Q: What surface does the binder cover?

A: A largely nonpolar stretch of strands, with neighboring loops, on a pyridoxamine 5'-phosphate oxidase family protein from Actinomycetota. A 64-residue helical minibinder lays its first helix across it. All structures and binding effects here are computed, not measured.

Q: The target sequence is MLGMMSIAVGLAALAERIDEFGPIAYLVSVSSEGSPHVVSVRTSWEDGRVVVGAGRQTLANAEARPDVTLLWSAPPGSGYCLIVDGTARLLPDAAEPTLGIDPTTGVLHRTPEGDPAEPSCIKLLSPS

The binder starts as SEEESESERSFAFALSMKLLNHFEKAGRSDEVVRAMRKRGIDPNSPDFWVELLPVLVELSSGDN

Backbone model:
């Protein structure tokens, strides 16, 4: 376990971890055509789920493909970001369109020292 | 600071990899490559991921 760059976060501890990272995250959703959409969102923790306000494209995407990802950037002095995968659903009775995201996984992630993406991203960036 | 730069690179990498995977599955990899070339983004730069992420976010949000 020494030297791990991704650390699992238990779902029971997730509320406290999210609180440590703050309320602003990036929400990644995927359209019915498979295209990604990313927006910054203000999160809160309510009744075991992450709650966010949602715009039109995010709502459409989450309806078509409810699996979404939230990412929090590392707080100052930390090299880890927090990544939460979850299942989104529209919450009823909200004054504005609102998604509840039930977490399925949580991880703290830190890129290994150096540029770890060089080998892994070359396919995407190479002409072919 | 070095700690701040490392944190930025880690976040940019994680989000960029998620987005790139989706662009590839959607058949939009050529669009990403063209946007990178237009911006002169150097894949060998230590700041590659930090420079790439805004491009990917723009492509994903429709703020072109």
């Amino acid at each position: 376990m020494l030297g791990m760059m991704s650390i699992a976060v238990g779902l029971a501890a997730l509320a406290e971890r999210i609180d440590e990272f703050g309320p602003i995250a990036y929400l990644v959703s995927v359209s019915s055509e498979g295209s990604p959409h990313v927006v910054s969102v203000r999160t809160s923790w309510e009744d075991g789920r992450v709650v966010v306000g949602a715009g039109r494209q995010t709502l459409a995407n989450a309806e078509a493909r409810p699996d979404v990802t939230l990412l929090w950037s590392a707080p100052p002095g930390s090299g880890y970001c927090l990544i939460v995968d979850g299942t989104a659903r529209l919450l009823p009775d909200a004054a504005e369109p609102t998604l509840g995201i039930d977490p399925t996984t949580g991880v703290l992630h830190r890129t290994p020292e150096g540029d770890p993406a060089e080998p892994s991203c070359i396919k995407l960036l190479s002409p072919s | 600071s070095e700690e701040e730069s490392e944190s930025e690179r880690s976040f940019a990498f994680a989000l960029s990899m998620k987005l790139l995977n989706h662009f590839e599955k959607a058949g939009r990899s050529d669009e990403v490559v063209r946007a990178m070339r237009k911006r002169g983004i150097d894949p060998n730069s230590p700041d590659f991921w930090v420079e790439l992420l805004p491009v990917l976010v723009e492509l994903s949000s429709g703020d072109n």

What happens to predicted binding when the binder carries R37W+S60Y?

A: It probably deteriorates sharply, and no reliable pose emerges. The binder's Arg37 only grazes target Pro127, while Ser60 in helix 3 rests on target Pro36 and His37. Two large rings may not fit there. The starting design remains the reference, the best so far.

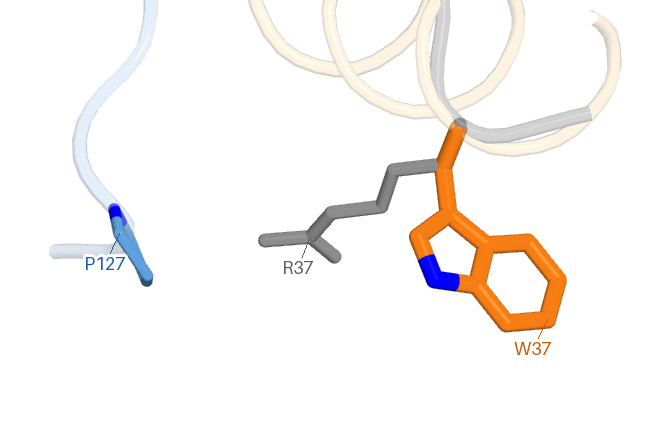
R37W overlaid on the earlier pose near target Pro127, with the old side chain gray, the new one orange and target residues blue. These views use one predicted model apiece and draw its polar contacts as dashes; the text goes by what most predictions agree on, which may be fewer bonds.

Q: Would R9A+F11Y be expected to raise or lower binding?

A: Lower it greatly, most likely, leaving the placement uncertain. Binder Arg9 has no stable contact, but Phe11 nestles among target Tyr26, Leu71, Trp72 and Ser73. Burying a hydroxyl there could be costly.

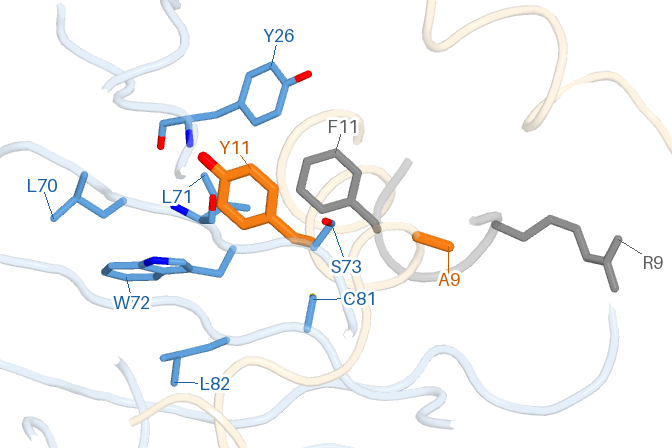
R9A+F11Y overlaid on the earlier pose, with target Tyr26, Leu71, Trp72 and Ser73.

Q: Is the target expected to be bound less tightly after L19F+L20I?

A: Yes, far less tightly, by prediction, with no dependable pose. Binder Leu19 fits against target Val28, Pro36 and Val38, where a ring may be too bulky. Leu20 hardly reaches the target, but isoleucine could strain the helix.

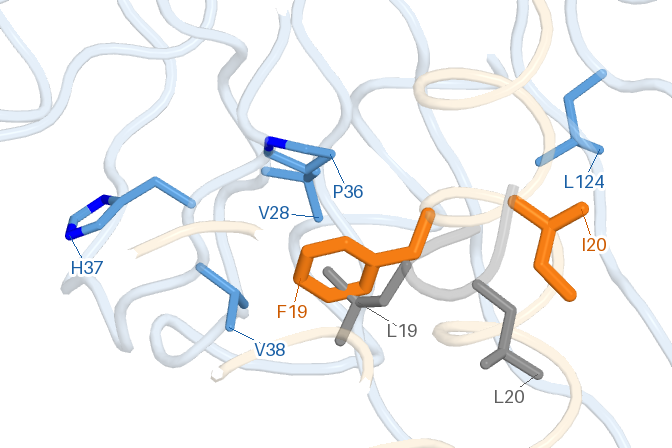
L19F+L20I beside target Val28, Pro36, Val38 and Leu124.

Q: Does E24R+A26G improve complementarity?

A: No, predicted binding worsens and the pose becomes doubtful. Binder Glu24 and Ala26 only brush the target, so contacts explain little. Glycine may loosen the end of helix 1.

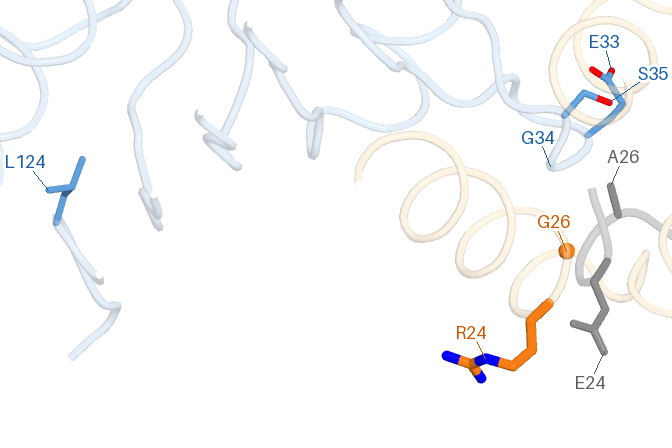
E24R+A26G near target Glu33, Gly34, Ser35 and Leu124.

Q: Is F11Y+K18R expected to enhance or reduce affinity?

A: To reduce it greatly, with no trustworthy pose. In the reference, binder Lys18 hydrogen-bonds to target Thr69 and forms a salt bridge with Asp85. Arginine keeps the charge but alters the geometry. Two heavy losses now share F11Y, which casts suspicion on it without isolating it.

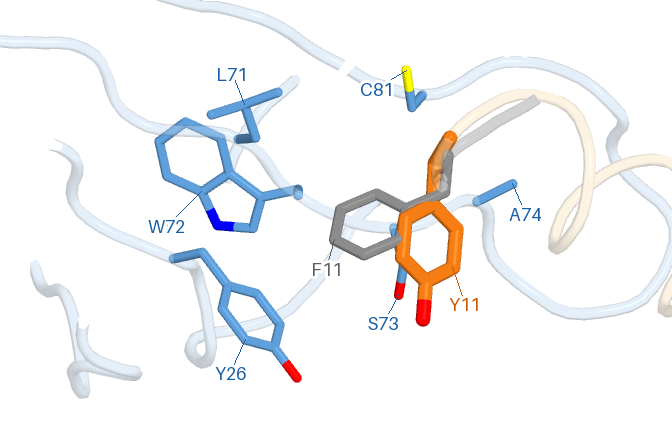
F11Y overlaid on the earlier pose among target Tyr26, Leu71, Ser73 and Cys81.

Q: What happens to modelled binding with E6R+F23Y?

A: It probably improves, and this becomes the reference. Binder Glu6 scarcely meets the target, whereas Arg6 lies along target Arg110 and Glu113 and hydrogen-bonds to the Thr111 backbone. That reach may outweigh the like charge of Arg110. Binder Tyr23 keeps phenylalanine's contact with target Pro36. Helix 1 gains loop contacts while helix 3 loses some of its own.

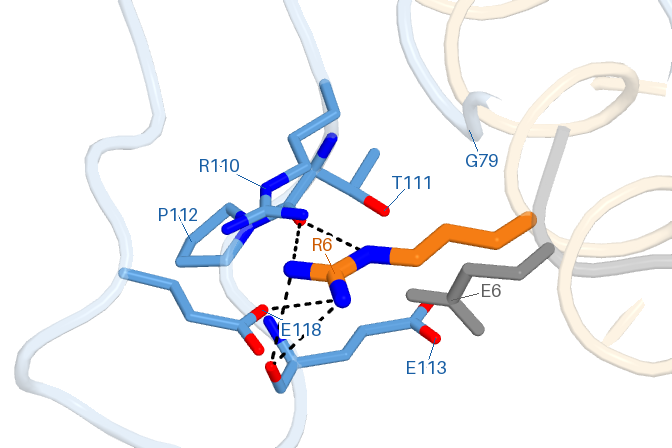
E6R beside target Arg110, Thr111 and Glu113.

Q: Relative to this new reference, would F11N+V57R be expected to raise or lower binding?

A: Most likely lower it severely; the binder finds no convincing position. Small, polar asparagine probably cannot replace binder Phe11 against target Tyr26, Leu71 and Cys81. Binder Val57 has no lasting target contact here, though a charge could disturb the fold.

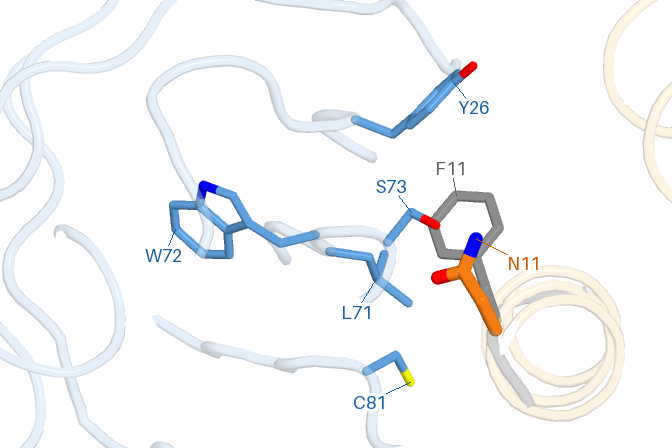
F11N overlaid on the earlier pose among target Tyr26, Leu71, Trp72 and Cys81.

Q: Is the target expected to be bound less tightly after L15D+K18S?

A: Yes, much less tightly in the prediction, and the pose is unresolved. Aspartate brings a charge to where binder Leu15 covers target Tyr26 and Leu71. Serine cannot reproduce the salt bridge from binder Lys18 to target Asp85. Either could be damaging.

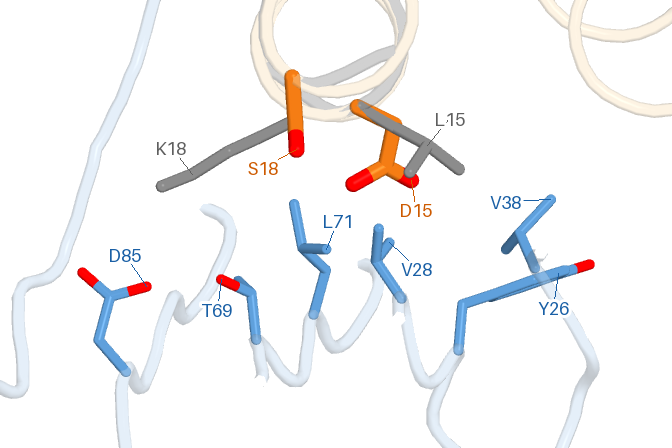
L15D+K18S overlaid on the earlier pose, with target Tyr26, Thr69, Leu71 and Asp85.

Q: Does S10T+S60A improve complementarity?

A: No, modelled binding worsens. Binder Thr10 keeps serine's contacts with target Arg110 and Thr111, adds a hydrogen bond to the Gly79 backbone and touches Cys81 and His109. Binder Ala60 meets target Pro36, which serine only skimmed. However, binder Ser7 loses target Gly79 and binder Phe11 loses target Cys81. The contacts do not clearly explain the decline.

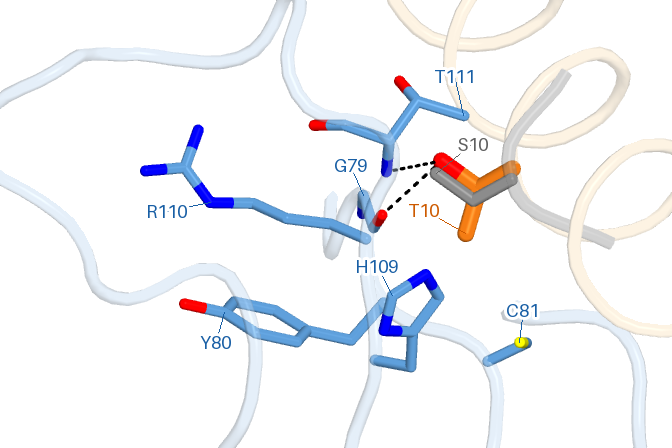
S10T among target Gly79, Cys81, His109, Arg110 and Thr111.

Q: Is Y23R+R28F expected to enhance or reduce affinity?

A: To reduce it heavily, with no credible pose. Binder Tyr23 sets a ring against target Pro36, and Arg28 in helix 2 hydrogen-bonds to target Ser35. The changes remove that ring and that donor, each apparently suited to its partner.

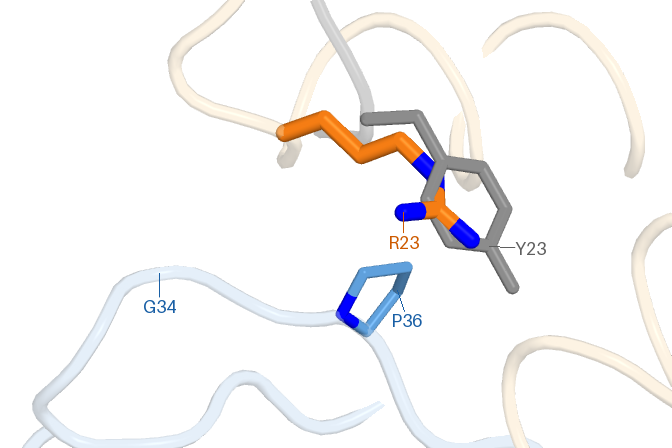
Y23R overlaid on the earlier pose near target Gly34 and Pro36.

Q: What happens to computed binding with R6G+S7E?

A: It probably falls steeply, and placement is unreliable. Glycine removes the side chain that binder Arg6 lays along target Arg110 and Glu113. Binder Ser7 hydrogen-bonds to the backbone of target Ala74 and sits against Gly79, where glutamate may lack room.

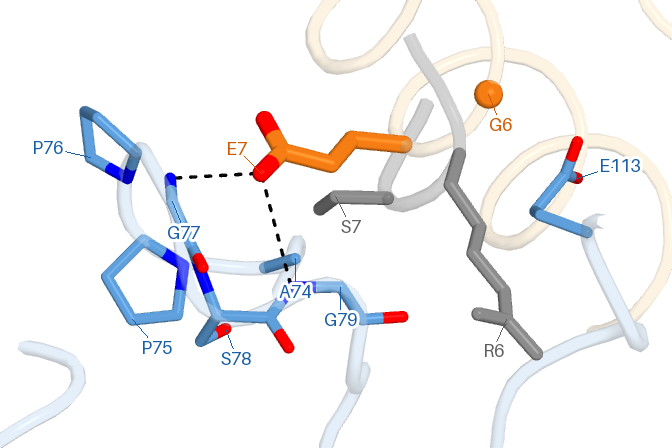
R6G+S7E near target Ala74, Gly77, Gly79 and Glu113.

Q: Is S10T+H22I predicted to raise or lower binding?

A: Raise it, most likely, and both changes carry forward. Binder Thr10 again reaches target Gly79, Cys81 and His109. Ile22 covers target Val30 and Pro36 as histidine did, but its nonpolar surface may suit them better. Binder Ser60 also gains a hydrogen bond to the backbone of target Pro36. Since S10T fares worse alongside S60A, the accompanying change evidently matters.

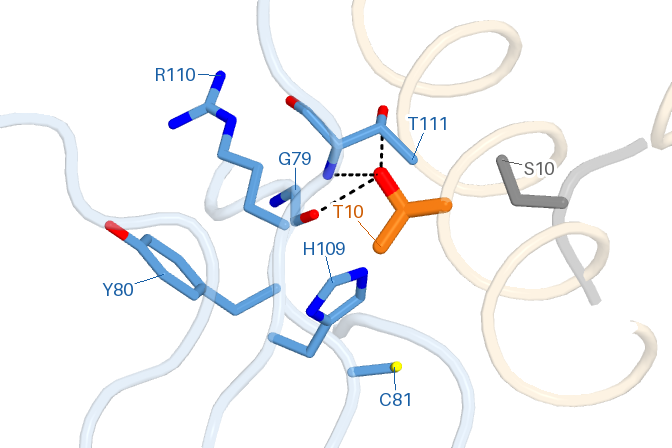
S10T with target Gly79, Tyr80, Cys81, His109 and Thr111.

Q: Is the target expected to be bound less tightly after F13M+S60V?

A: No, more tightly, by prediction, so the reference takes both. Binder Met13 touches target His109 and Thr111 like phenylalanine, perhaps adapting more easily. Val60 gives up serine's hydrogen bond but keeps a nonpolar contact with target Pro36, and binder Asp63 now meets target Ser35. Neither change can be credited alone.

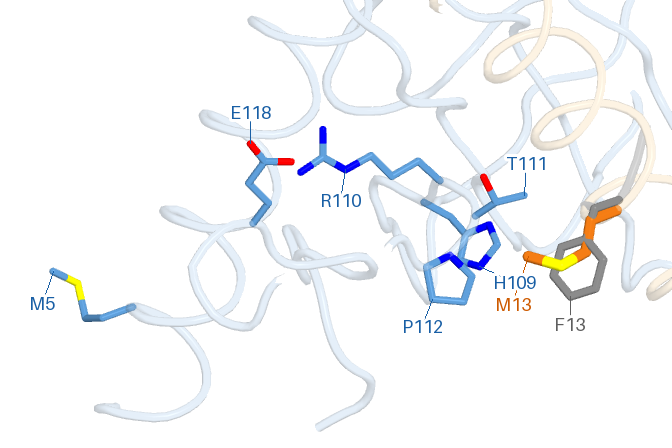
F13M beside target His109, Thr111 and Pro112.

Q: Does S5R+E8R improve complementarity?

A: No, computed binding worsens. Neither binder position holds a target contact before or after, so the cause is unclear. Extra positive charge near the start of helix 1 may destabilize it.

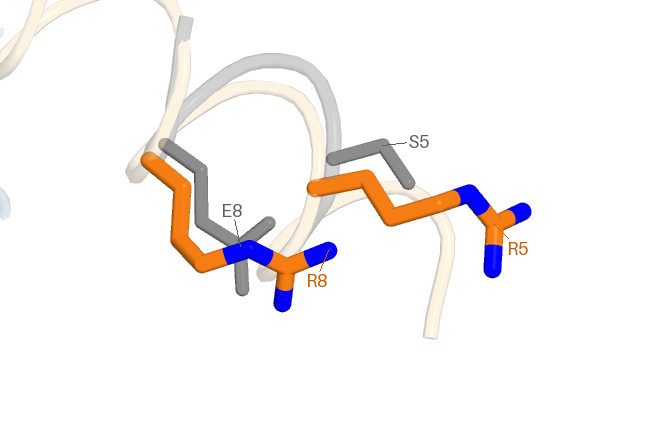
S5R+E8R, with no target residue close enough to draw.

Q: Is L15M+G62R expected to enhance or reduce affinity?

A: To enhance it, and this pair joins the reference. Binder Leu15 touches target Val38 and Leu71, while Met15 also reaches Tyr26 and Val28, plausibly filling the nonpolar patch better. Binder position 62 stays off the target, but nearby Asn64 gains a hydrogen bond to target His37, so G62R may contribute indirectly.

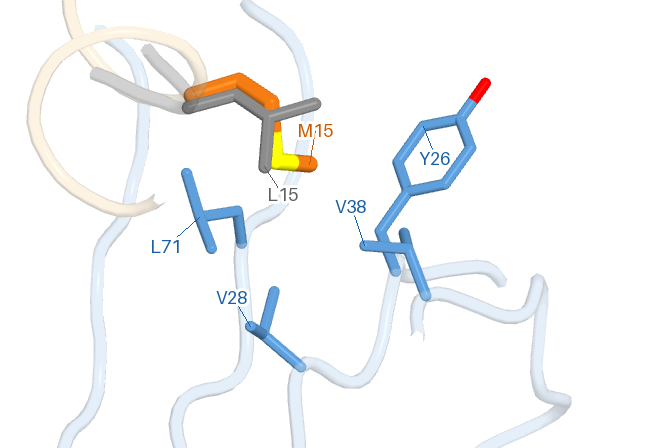
L15M against target Tyr26, Val28, Val38 and Leu71.

Q: What happens to predicted binding with M13F+I22L?

A: It probably deteriorates greatly. Binder Phe13 keeps target His109 and Thr111 but misses Pro112, which methionine reaches. Leu22 still covers target Val30 and Pro36, yet binder Leu19 and Ala26 lose target Pro36 and Gly34, respectively. The helix may sit differently, though these modest shifts hardly explain so large a drop.

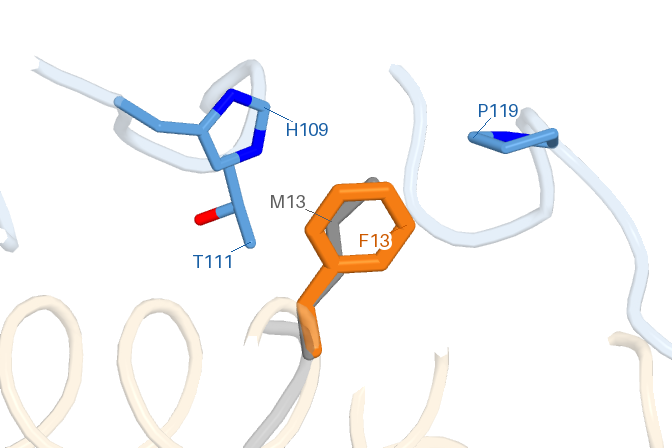
M13F near target His109, Thr111 and Pro119, with the old binder overlaid on the new pose.

Q: Would V33R+L59M be expected to raise or lower binding?

A: Neither; it would likely stay about level, and the reference stands. Both binder positions lack persistent target contacts before and after. Binder Phe11 loses target Cys81 at no evident cost.

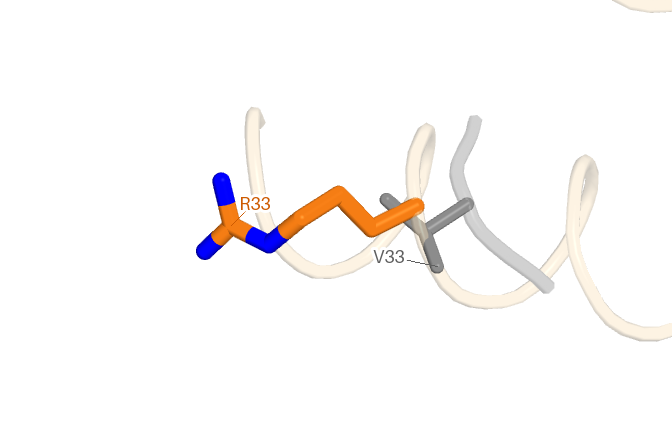
V33R, with no target residue near enough to show.

Q: Is the target expected to be bound less tightly after P54A+S61A?

A: No, about equally tightly, by prediction. These helix 3 positions in the binder engage the target with neither old nor new side chains. The changes are not kept.

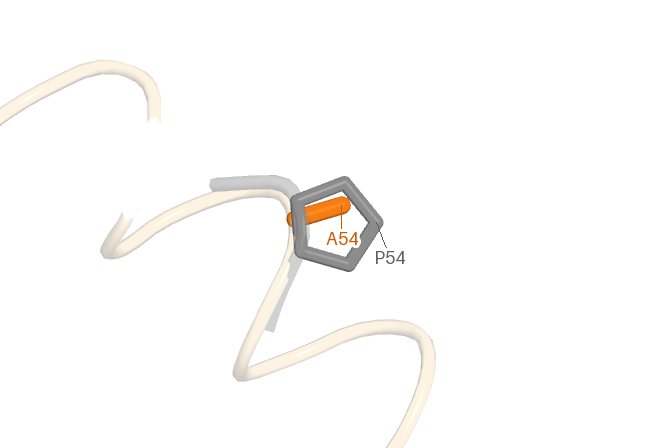
P54A, with no target residue within drawing range.

Q: Which design is best overall?

A: The one carrying E6R+S10T+F13M+L15M+H22I+F23Y+S60V+G62R, predicted to bind far better than the start and with a confident interface.

Its sequence is SEEESRSERTFAMAMSMKLLNIYEKAGRSDEVVRAMRKRGIDPNSPDFWVELLPVLVELVSRDN

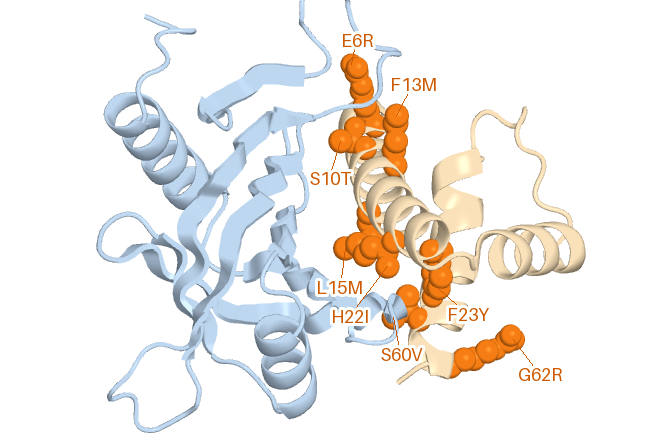
The final complex, with the target pale blue, the binder pale orange and side chains that differ from the start as orange spheres.

Q: What does this target want from a binder?

A: The predictions favor a nonpolar face on helix 1, although paired changes leave individual contributions uncertain. Binder Phe11 and Met15 cover the strands around target Tyr26, while binder Leu19, Ile22 and Tyr23, joined by Val60, gather around target Pro36.

At the edges, they favor hydrogen-bonding side chains: binder Arg6 and Thr10 at target Thr111, Lys18 at target Thr69, and Arg28 at target Ser35. A flexible Met13 suits the stretch from target His109 to Pro112.

They argue against polar groups at binder position 11, charge at 15 or 23, large rings at 19 or 60, and glycine at 6 or 26. Even conservative swaps, and added arginines outside the interface, can accompany weaker predicted binding.